# Reading a nanobody interface on micrococcal nuclease, one mutant at a time

The difficulty with this site is that it asks for several kinds of chemistry at once. Micrococcal nuclease from Flavobacterium, the target here, offers a patch where aromatic rings, lysines and acidic side chains sit close together, next to a strand whose backbone is open to hydrogen bonds. A binder has to cover the greasy parts, satisfy the polar ones, and avoid setting like charges against each other. The question is which binder positions do which job.

Every structure and every verdict below is computed from modelled complexes of the two proteins; nothing has been measured.

Target, micrococcal nuclease: MKKNLLLLFLVFASVVSAQEATPTIENINSFEGKTITICEKVTGVHETKGENVILNFGKAYPNNAFSIIIFKRDREKFSYNPLEFLNEKTICITGTVIMYKGKPEIVIKYESEIVIK

Starting binder, a nanobody: EVQLVESGGGVVQPGGSLRLSCAASGSTFTILNSAWYRQAPGKQRELVALIQATGSTASADSVKGRFTISRVNAKDTVYLQMNSLRPEDTALYYCYMSVLLRGRREKYWGQGTLVTVSS

Structure prediction before any mutation:
């Protein structure tokens, strides 16, 4: 019985030994290739020539910490215009971190991947 | 398939309050996002308030702190509580919903309810 309690305690300690920090604008580079949820304030919005929407986070472009991109084909699925409605709002984004031209980027395909706070 | 019916519009003095209602009915559906839009004469339609499927809400800066969107899932009904009304809030108010219907996302609009704020 005492050995079984000790094993159970060690298993719980292993499970609660969280190695990953909560994603933030300060640590997002360490999450390349991972699917995360990050909640941050939108600090800039841009429409590309191809009508894609880019949301920037952190410092102003070009010194922003990361971006999300919503392609033209996907922005049509939104209940609102993400170019107009999301600027200066705090949003929670769920998606996979990729590196694009040296900066973290998350591609958003569905409006459910953005929760507005 | 799905029909949205707004109610609760009317004439009110500045500083007054109104509550708009939007009831959805029709085929079996799941409501995803719901919103209120408004259109004043000569202006483009603008988003006023949004409630997401998660229950999270957001509003336009022009109405922040004065308007509150809410939902009663058991009634398939979305409300807009409008407080501290101003003449510039005068508009035709439209309910919007995105729903899941037969595995597809569909968008529906109501016909609108008029709100007039005048001294």
């Amino acid at each position: 019985m005492k050995k079984n309690l000790l094993l159970l305690f060690l298993v719980f300690a292993s499970v609660v030994s969280a190695q990953e920090a909560t994603p933030t604008i300060e640590n997002i580079n360490s999450f390349e290739g991972k699917t995360i949820t990050i909640c941050e304030k939108v600090t800039g919005v841009h429409e590309t020539k191809g009508e894609n929407v880019i949301l920037n986070f952190g410092k102003a472009y070009p010194n922003n910490a990361f971006s999300i991109i919503i392609f033209k084909r996907d922005r049509e699925k939104f209940s609102y215009n993400p170019l107009e409605f999301l600027n200066e709002k705090t949003i929670c984004i769920t998606g996979t971190v990729i590196m694009y031209k040296g900066k973290p980027e998350i591609v958003i395909k569905y409006e459910s991947e953005i929760v507005i706070k | 398939e799905v029909q949205l019916v707004e109610s609760g519009g009317g004439v009110v003095q500045p500083g007054g309050s109104l509550r708009l209602s939007c009831a959805a009915s029709g085929s079996t559906f799941t409501i995803l996002n719901s919103a209120w839009y408004r259109q004043a004469p000569g202006k483009q339609r603008e988003l006023v308030a949004l409630i997401q499927a998660t229950g999270s809400t957001a509003s336009a800066d022009s109405v922040k702190g004065r308007f509150t969107i809410s939902r009663v899932n058991a009634k398939d009904t979305v409300y807009l509580q409008m407080n501290s009304l101003r003449p510039e809030d005068t508009a035709l108010y439209y309910c919007y919903m995105s729903v899941l219907l037969r595995g597809r996302r569909e968008k529906y609009w109501g016909q609108g309810t008029l709100v007039t704020v005048s001294s």

Residues are numbered sequentially along each chain, not by an antibody scheme. Each mutant is compared with the reference, which is the starting nanobody until a mutant with better predicted binding replaces it.

In the starting model, framework residues Tyr37 and Leu47 reach the target's Ser79 backbone and Phe85. CDR2 covers Tyr80, Phe85 and the strand from Ile114 to Ile116. CDR3 works around Ser79, Glu111 and the backbone near Lys77.

## Around the target's Glu111: CDR1 and late CDR3

The first mutant carries Asn33Phe, in CDR1, and is expected to be a much weaker binder. In the reference, Asn33 hydrogen-bonds to the target's Glu111. With Phe33 the model no longer settles on a trustworthy placement, so there are no new contacts to read. A likely reason is that a phenyl ring cannot hydrogen-bond to the acid and is much bulkier than the amide it replaces.

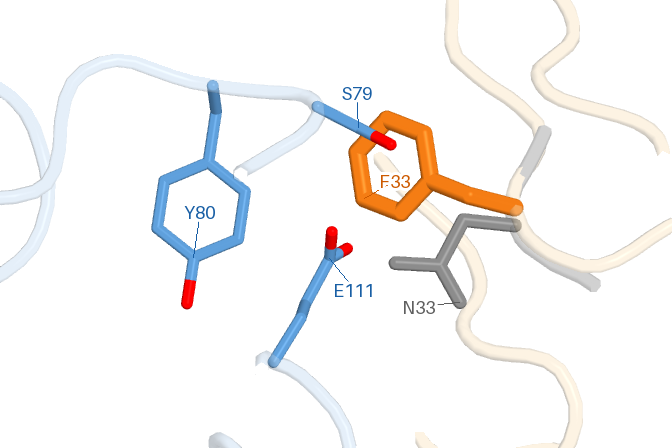
Close-up of Asn33Phe with the target's Ser79, Tyr80 and Glu111; old side chain gray, new one orange, target residues blue. Only one of the repeated predictions is pictured each time, with dashes for its possible hydrogen bonds; the description keeps to bonds found in a majority of the models.

Next comes Arg105Phe, late in CDR3, again on the starting nanobody. Computed binding goes down sharply. Arg105 forms a salt bridge with the target's Glu111 in the reference, while the Phe105 version has no reliable pose. Phenylalanine carries no charge, so losing the partner for Glu111 probably matters here.

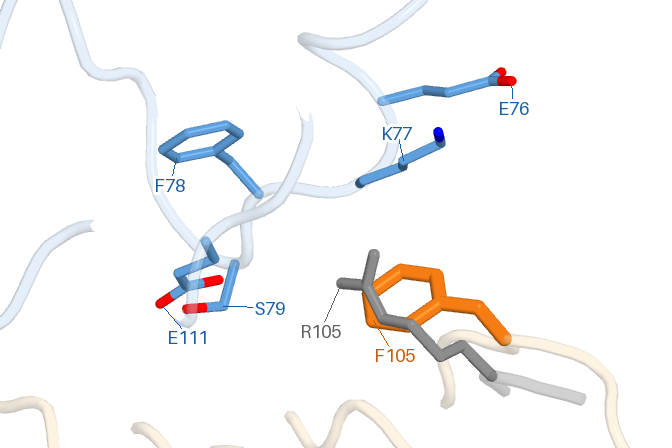
Close-up of Arg105Phe with the target's Glu76, Lys77, Phe78, Ser79 and Glu111.

## CDR2 beside the target's Phe85

Ser59Phe puts a large aromatic near the end of CDR2, and predicted affinity is about the same. Ser59 only grazes the target's Phe85 and Lys89, and Phe59 does no more than that. The added ring seems to find no surface to cover, which would explain the flat result. The reference stays as it is.

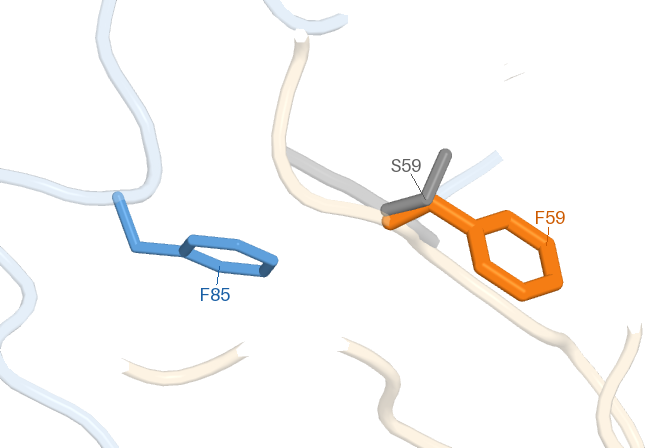
Close-up of Ser59Phe beside the target's Phe85.

A broader CDR2 mutant combines Leu50Phe + Thr57His + Ala58Pro + Ser59Pro. It is expected to hurt binding badly. In the reference, Leu50 lies against the target's Tyr80, Ala58 sits on Phe85 and Ile116, and Thr57 and Ser59 make only slight contact. None of this can be traced in the mutant, whose pose is unreliable. Two adjacent prolines may force the loop out of shape, but the four mutations come together and the blame cannot be assigned.

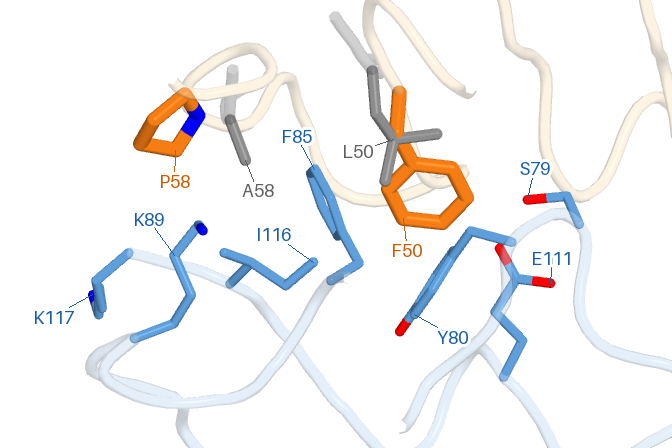
Close-up of Leu50Phe and Ala58Pro with the target's Ser79, Tyr80, Phe85, Lys89, Glu111, Ile116 and Lys117.

## CDR3 over the target's Ser79

Tyr96Phe removes a single hydroxyl group in CDR3, and the mutant is expected to be a stronger binder. Tyr96 both hydrogen-bonds to the target's Ser79 and rests against it; Phe96 keeps the second contact and gives up the first. It looks as though the aromatic ring is the useful part, and the hydroxyl costs more to bury than its hydrogen bond returns. Phe96 is carried forward in the new reference.

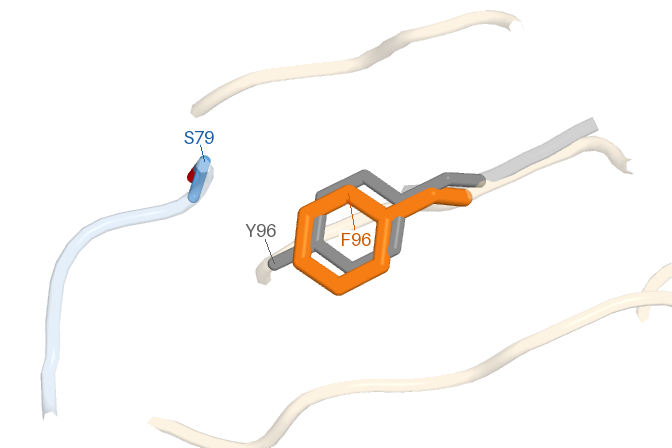
Close-up of Tyr96Phe beside the target's Ser79.

## CDR2 along the target's Val115 and Ile116

The following mutant joins Ser56Phe + Thr57Gly + Ser59Thr in CDR2 to Phe96Arg in CDR3. The modelled interface deteriorates severely. Before the change, Ser56 and Thr57 lightly touch the strand at Ile116, with Ser56 also near Val115; Ser59 skims Phe85 and Lys89, and Phe96 covers Ser79. Afterwards no placement is dependable. Replacing the ring at 96 with a charged, flexible side chain is one plausible cause, though nothing here separates it from the CDR2 mutations.

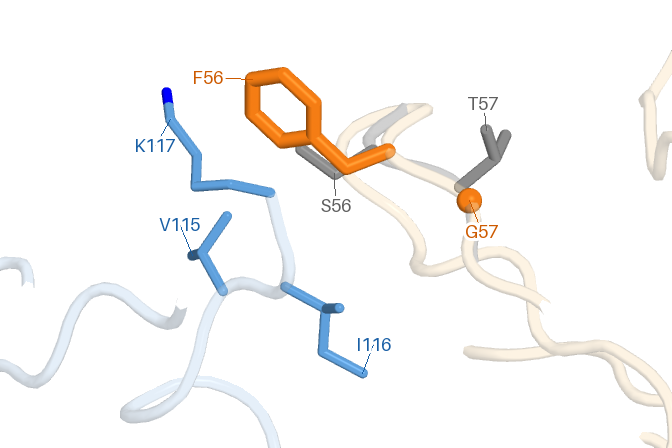
Close-up of Ser56Phe and Thr57Gly with the target's Val115, Ile116 and Lys117.

Ser56Asn, tested alone, gives higher predicted affinity. Where Ser56 makes only light contact with Val115 and Ile116, Asn56 lies against Val115 and its side chain hydrogen-bonds to the backbone of Ile116. Elsewhere, the binder's Ser98 loses a hydrogen bond to the target's Ser79, evidently an affordable loss. The inference is that asparagine has the extra reach and the polar amide this strand can use. Asn56 joins Phe96 in the reference.

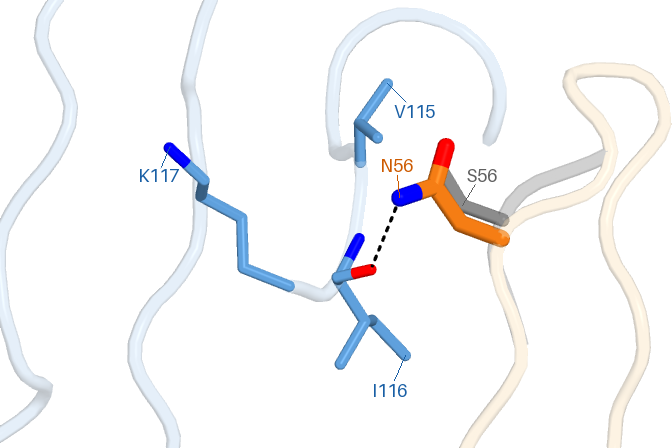
Close-up of Ser56Asn with the target's Val115, Ile116 and Lys117.

## The CDR3 lysine near the target's Lys77

Lys107Gly strips the side chain from a position near the end of CDR3, and computed binding drops a long way. In the reference, the Lys107 side chain hydrogen-bonds to the backbone of the target's Glu76 and Phe78 and lies along Lys77. Glycine has no side chain to do any of this, which probably explains why the model loses its confident pose.

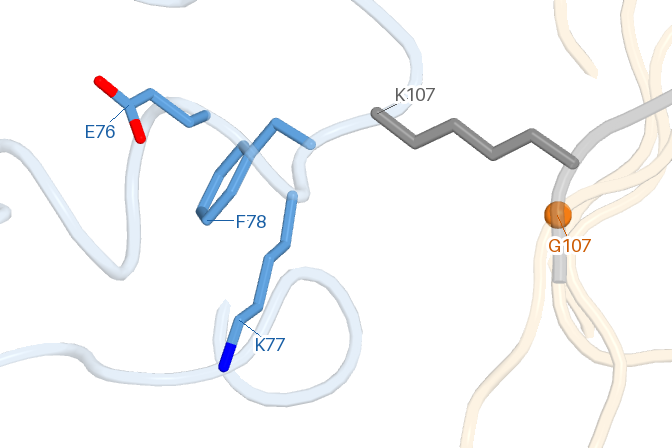
Close-up of Lys107Gly with the target's Glu76, Lys77 and Phe78.

## The CDR2 turn, with one change in CDR3

This mutant combines Ala53Pro + Thr57Phe + Ala58Gly in CDR2 with Glu106Val in CDR3, and the combination is expected to help. The direct contacts change modestly. Phe57 touches Ile116 and Lys117 lightly, where Thr57 touches only Ile116. Gly58 has looser contact with Phe85 and Ile116 than Ala58 had, and also comes near Lys89. Neither 53 nor 106 has a steady target contact before or after.

Two things shift nearby: the backbone of Ser59 gains a hydrogen bond to Lys89, and Lys107 no longer lies along Lys77. The new backbone bond may contribute, but the contacts don't show which mutation matters. All four enter the reference.

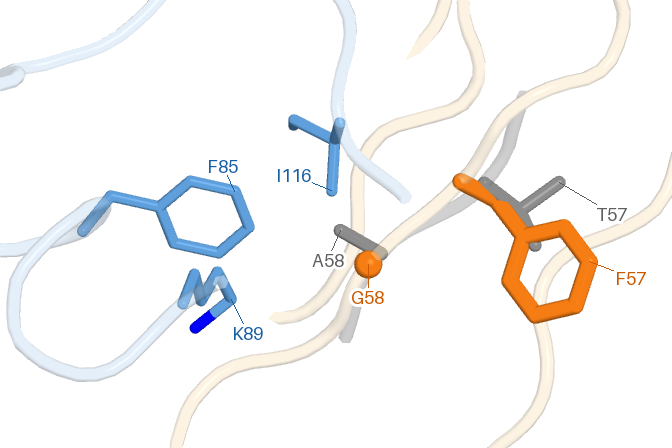
Close-up of Ala58Gly and Thr57Phe with the target's Phe85, Lys89 and Ile116.

## CDR3 position 105 in the new reference

Arg105Phe returns, now in a changed setting, and predicted affinity is essentially unchanged. In this reference, Arg105 no longer pairs with Glu111. It lies against Tyr110 and sits close to Lys77, a like charge. Phe105 rests on Lys77 instead, and Ser98 regains its hydrogen bond to Ser79. With the salt bridge already absent, removing the charge presumably costs little. The same substitution was severely damaging in the starting nanobody, so a verdict on a residue holds only for the contacts it has at the time. The reference keeps Arg105.

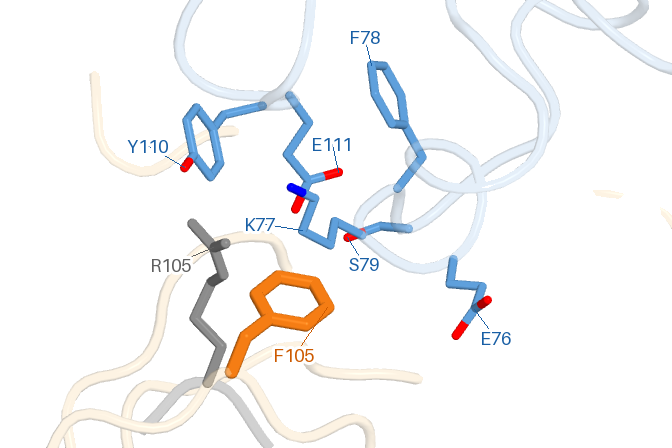
Close-up of Arg105Phe in the later reference, with the target's Glu76, Lys77, Phe78, Ser79, Tyr110 and Glu111.

The next mutant takes Leu50Met + Phe96Lys + Ser98Arg + Arg105Thr, and is expected to be a far weaker binder. It disturbs Leu50 on Tyr80 and Phe85, Phe96 on Ser79, Ser98 near Ser79 and Glu111, and Arg105 on Tyr110. The model offers no reliable replacement contacts. Exchanging the Phe96 ring for a charged lysine may be costly, but the mutant does not isolate it.

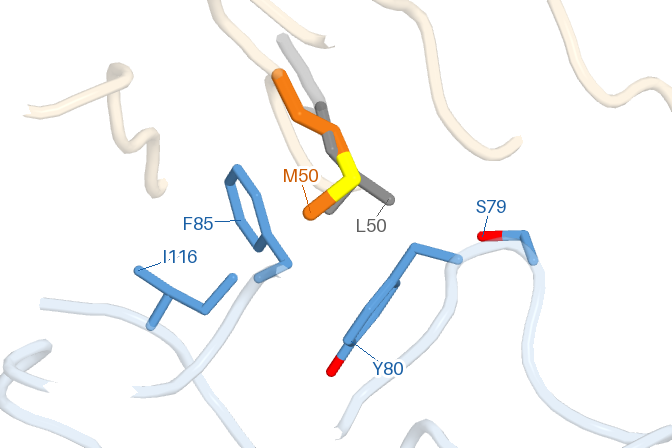
Close-up of Leu50Met with the target's Ser79, Tyr80, Phe85 and Ile116.

## Back to CDR2: positions 50 to 59

Gly58Gln is a single mutation, and it hurts predicted binding severely. Gly58 sits lightly against Phe85, Lys89 and Ile116, and the glutamine version has no trustworthy pose. Since glycine fits where it already touches three target residues, a long side chain probably has too little room.

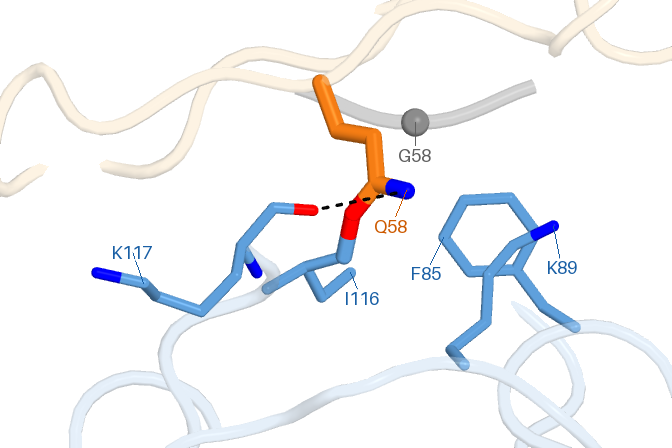
Close-up of Gly58Gln with the target's Phe85, Lys89, Ile116 and Lys117.

With Leu50Val + Gln52Tyr + Phe57Asn + Ser59Gln, the modelled interface again deteriorates greatly. The reference has Leu50 on Tyr80 and Phe85, the Gln52 side chain hydrogen-bonded to the backbone of Ile114 and Ile116 while covering Val115 and Ile116, Phe57 lightly touching Ile116 and Lys117, and the Ser59 backbone bonded to Lys89. No confident arrangement survives. Tyrosine is a bulky stand-in for Gln52 and may not fit the strand, though any of the four could be responsible.

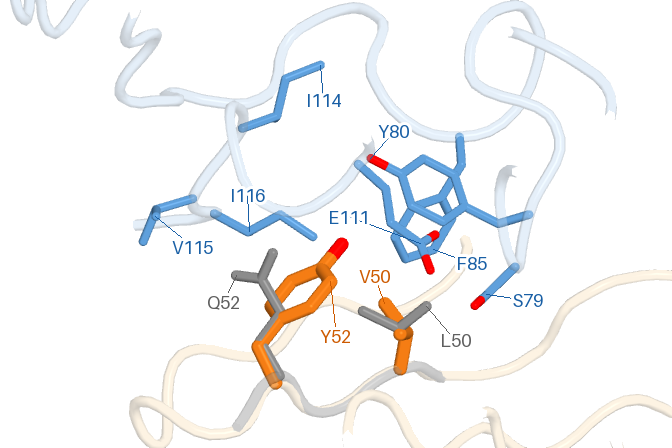
Close-up of Gln52Tyr and Leu50Val, laid onto the earlier design's pose, with the target's Ser79, Tyr80, Phe85, Glu111, Ile114, Val115 and Ile116.

Asn56Ile tests whether grease alone suits position 56, and computed binding falls steeply. Asn56 covers Val115 and Ile116 and hydrogen-bonds to the Ile116 backbone. Isoleucine could in principle cover the same residues, but its side chain cannot hydrogen-bond, and the pose becomes unreliable. That suggests the amide is essential here.

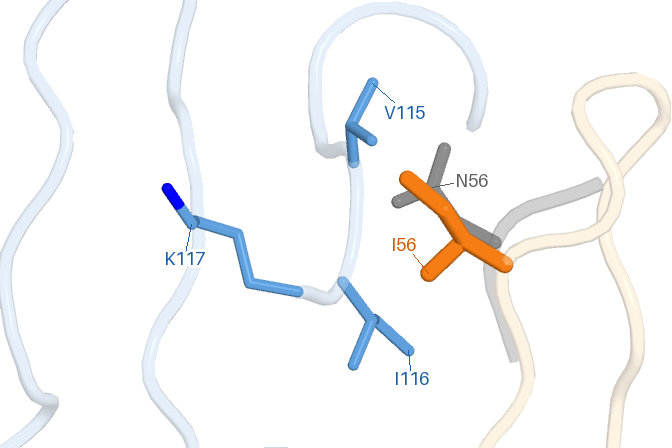
Close-up of Asn56Ile with the target's Val115, Ile116 and Lys117.

Then Phe57Gly + Gly58Asn + Ser59Arg in CDR2 come together with Phe96Gly in CDR3. Predicted affinity is far lower, even though this time the contacts can be read. Asn58 gains a firmer hold on Phe85 and Ile116, Ser98 hydrogen-bonds to Glu111, and Lys107 bonds to the Lys77 backbone. Against that, Gly57 and Gly96 have no steady contact, Arg59 only brushes Phe85 without the backbone bond to Lys89, Asn56 leaves Val115, and Lys107 lets go of the Glu76 backbone. The lost aromatic surface may outweigh the new polar contacts, but the shares of the four cannot be separated.

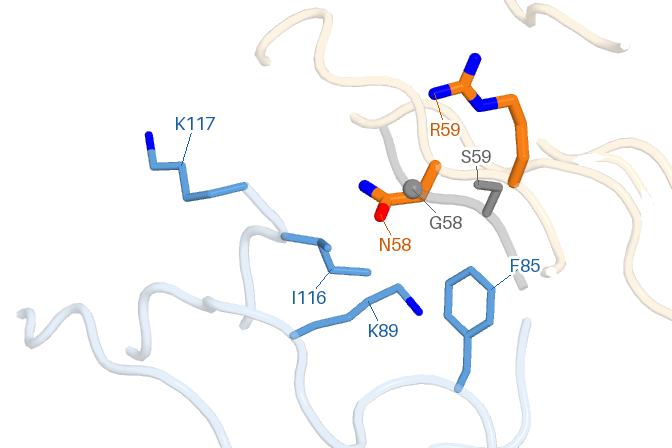
Close-up of Gly58Asn and Ser59Arg with the target's Phe85, Lys89, Ile116 and Lys117.

## The outer side of CDR3

Arg104Glu reverses a charge in CDR3, and the mutant is expected to bind about as well as the reference. Neither Arg104 nor Glu104 has a steady target contact, so the side chain probably lies too far from the target for its charge to count. The reference keeps Arg104.

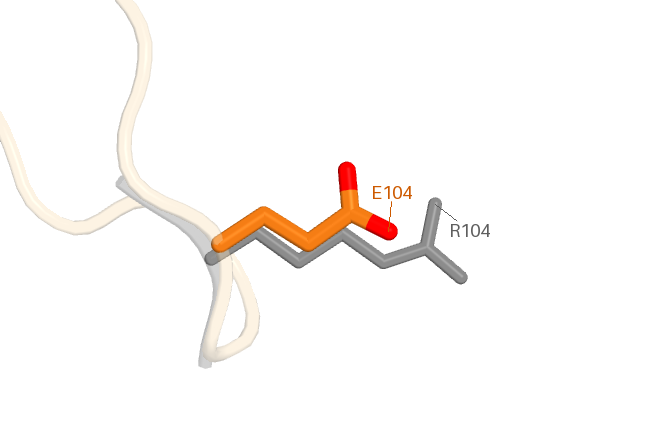
Close-up of Arg104Glu, with no target residue close enough to be drawn.

## The final nanobody and what this target wants

The final design is the reference carrying Tyr96Phe + Ser56Asn + Ala53Pro + Thr57Phe + Ala58Gly + Glu106Val. Its predicted binding is far better than that of the starting nanobody, and its modelled interface is confident.

Final binder: EVQLVESGGGVVQPGGSLRLSCAASGSTFTILNSAWYRQAPGKQRELVALIQPTGNFGSADSVKGRFTISRVNAKDTVYLQMNSLRPEDTALYYCFMSVLLRGRRVKYWGQGTLVTVSS

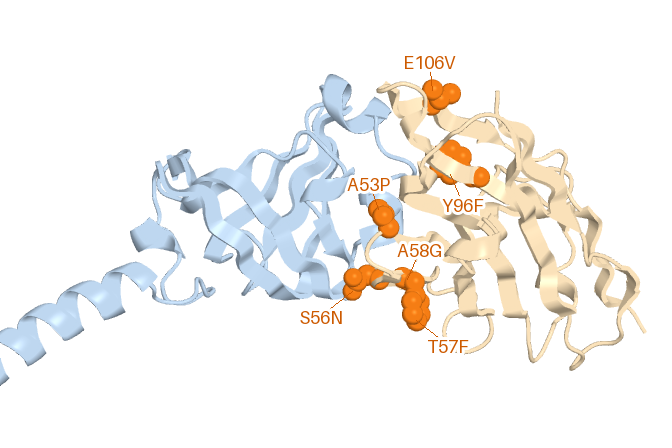
The whole final complex, target pale blue and binder pale orange, with the side chains that differ from the start as orange spheres.

The predictions favor a binder that treats the Ile114 to Ile116 strand as a polar edge with greasy flanks. Position 56 wants a side chain that both covers and hydrogen-bonds: asparagine does better than serine, and isoleucine fails. Gln52 does a similar job, though its only replacement came within a group.

Around Tyr80 and Phe85, Leu47 and Leu50 supply the greasy cover. Leu47 is never tested, and Leu50 changes only in losing combinations, so keeping both is the cautious choice. Position 58 wants to stay small, since glutamine alone is ruinous there. Ser59 tolerates phenylalanine in the starting nanobody, but later it contributes a backbone bond to Lys89, and no change there has been tested alone since.

In CDR3, position 96 wants an aromatic ring without a hydroxyl; arginine, lysine and glycine appear there only in losing groups. Lys107 should keep its long, polar side chain for the backbone around Lys77. Asn33 should stay polar to meet Glu111. Position 105 depends on context: the charge matters when it pairs with Glu111 and is dispensable once it doesn't. What to avoid, then, is bulk at 58, purely greasy side chains facing Glu111 or the strand backbone, and the loss of the lysine at 107.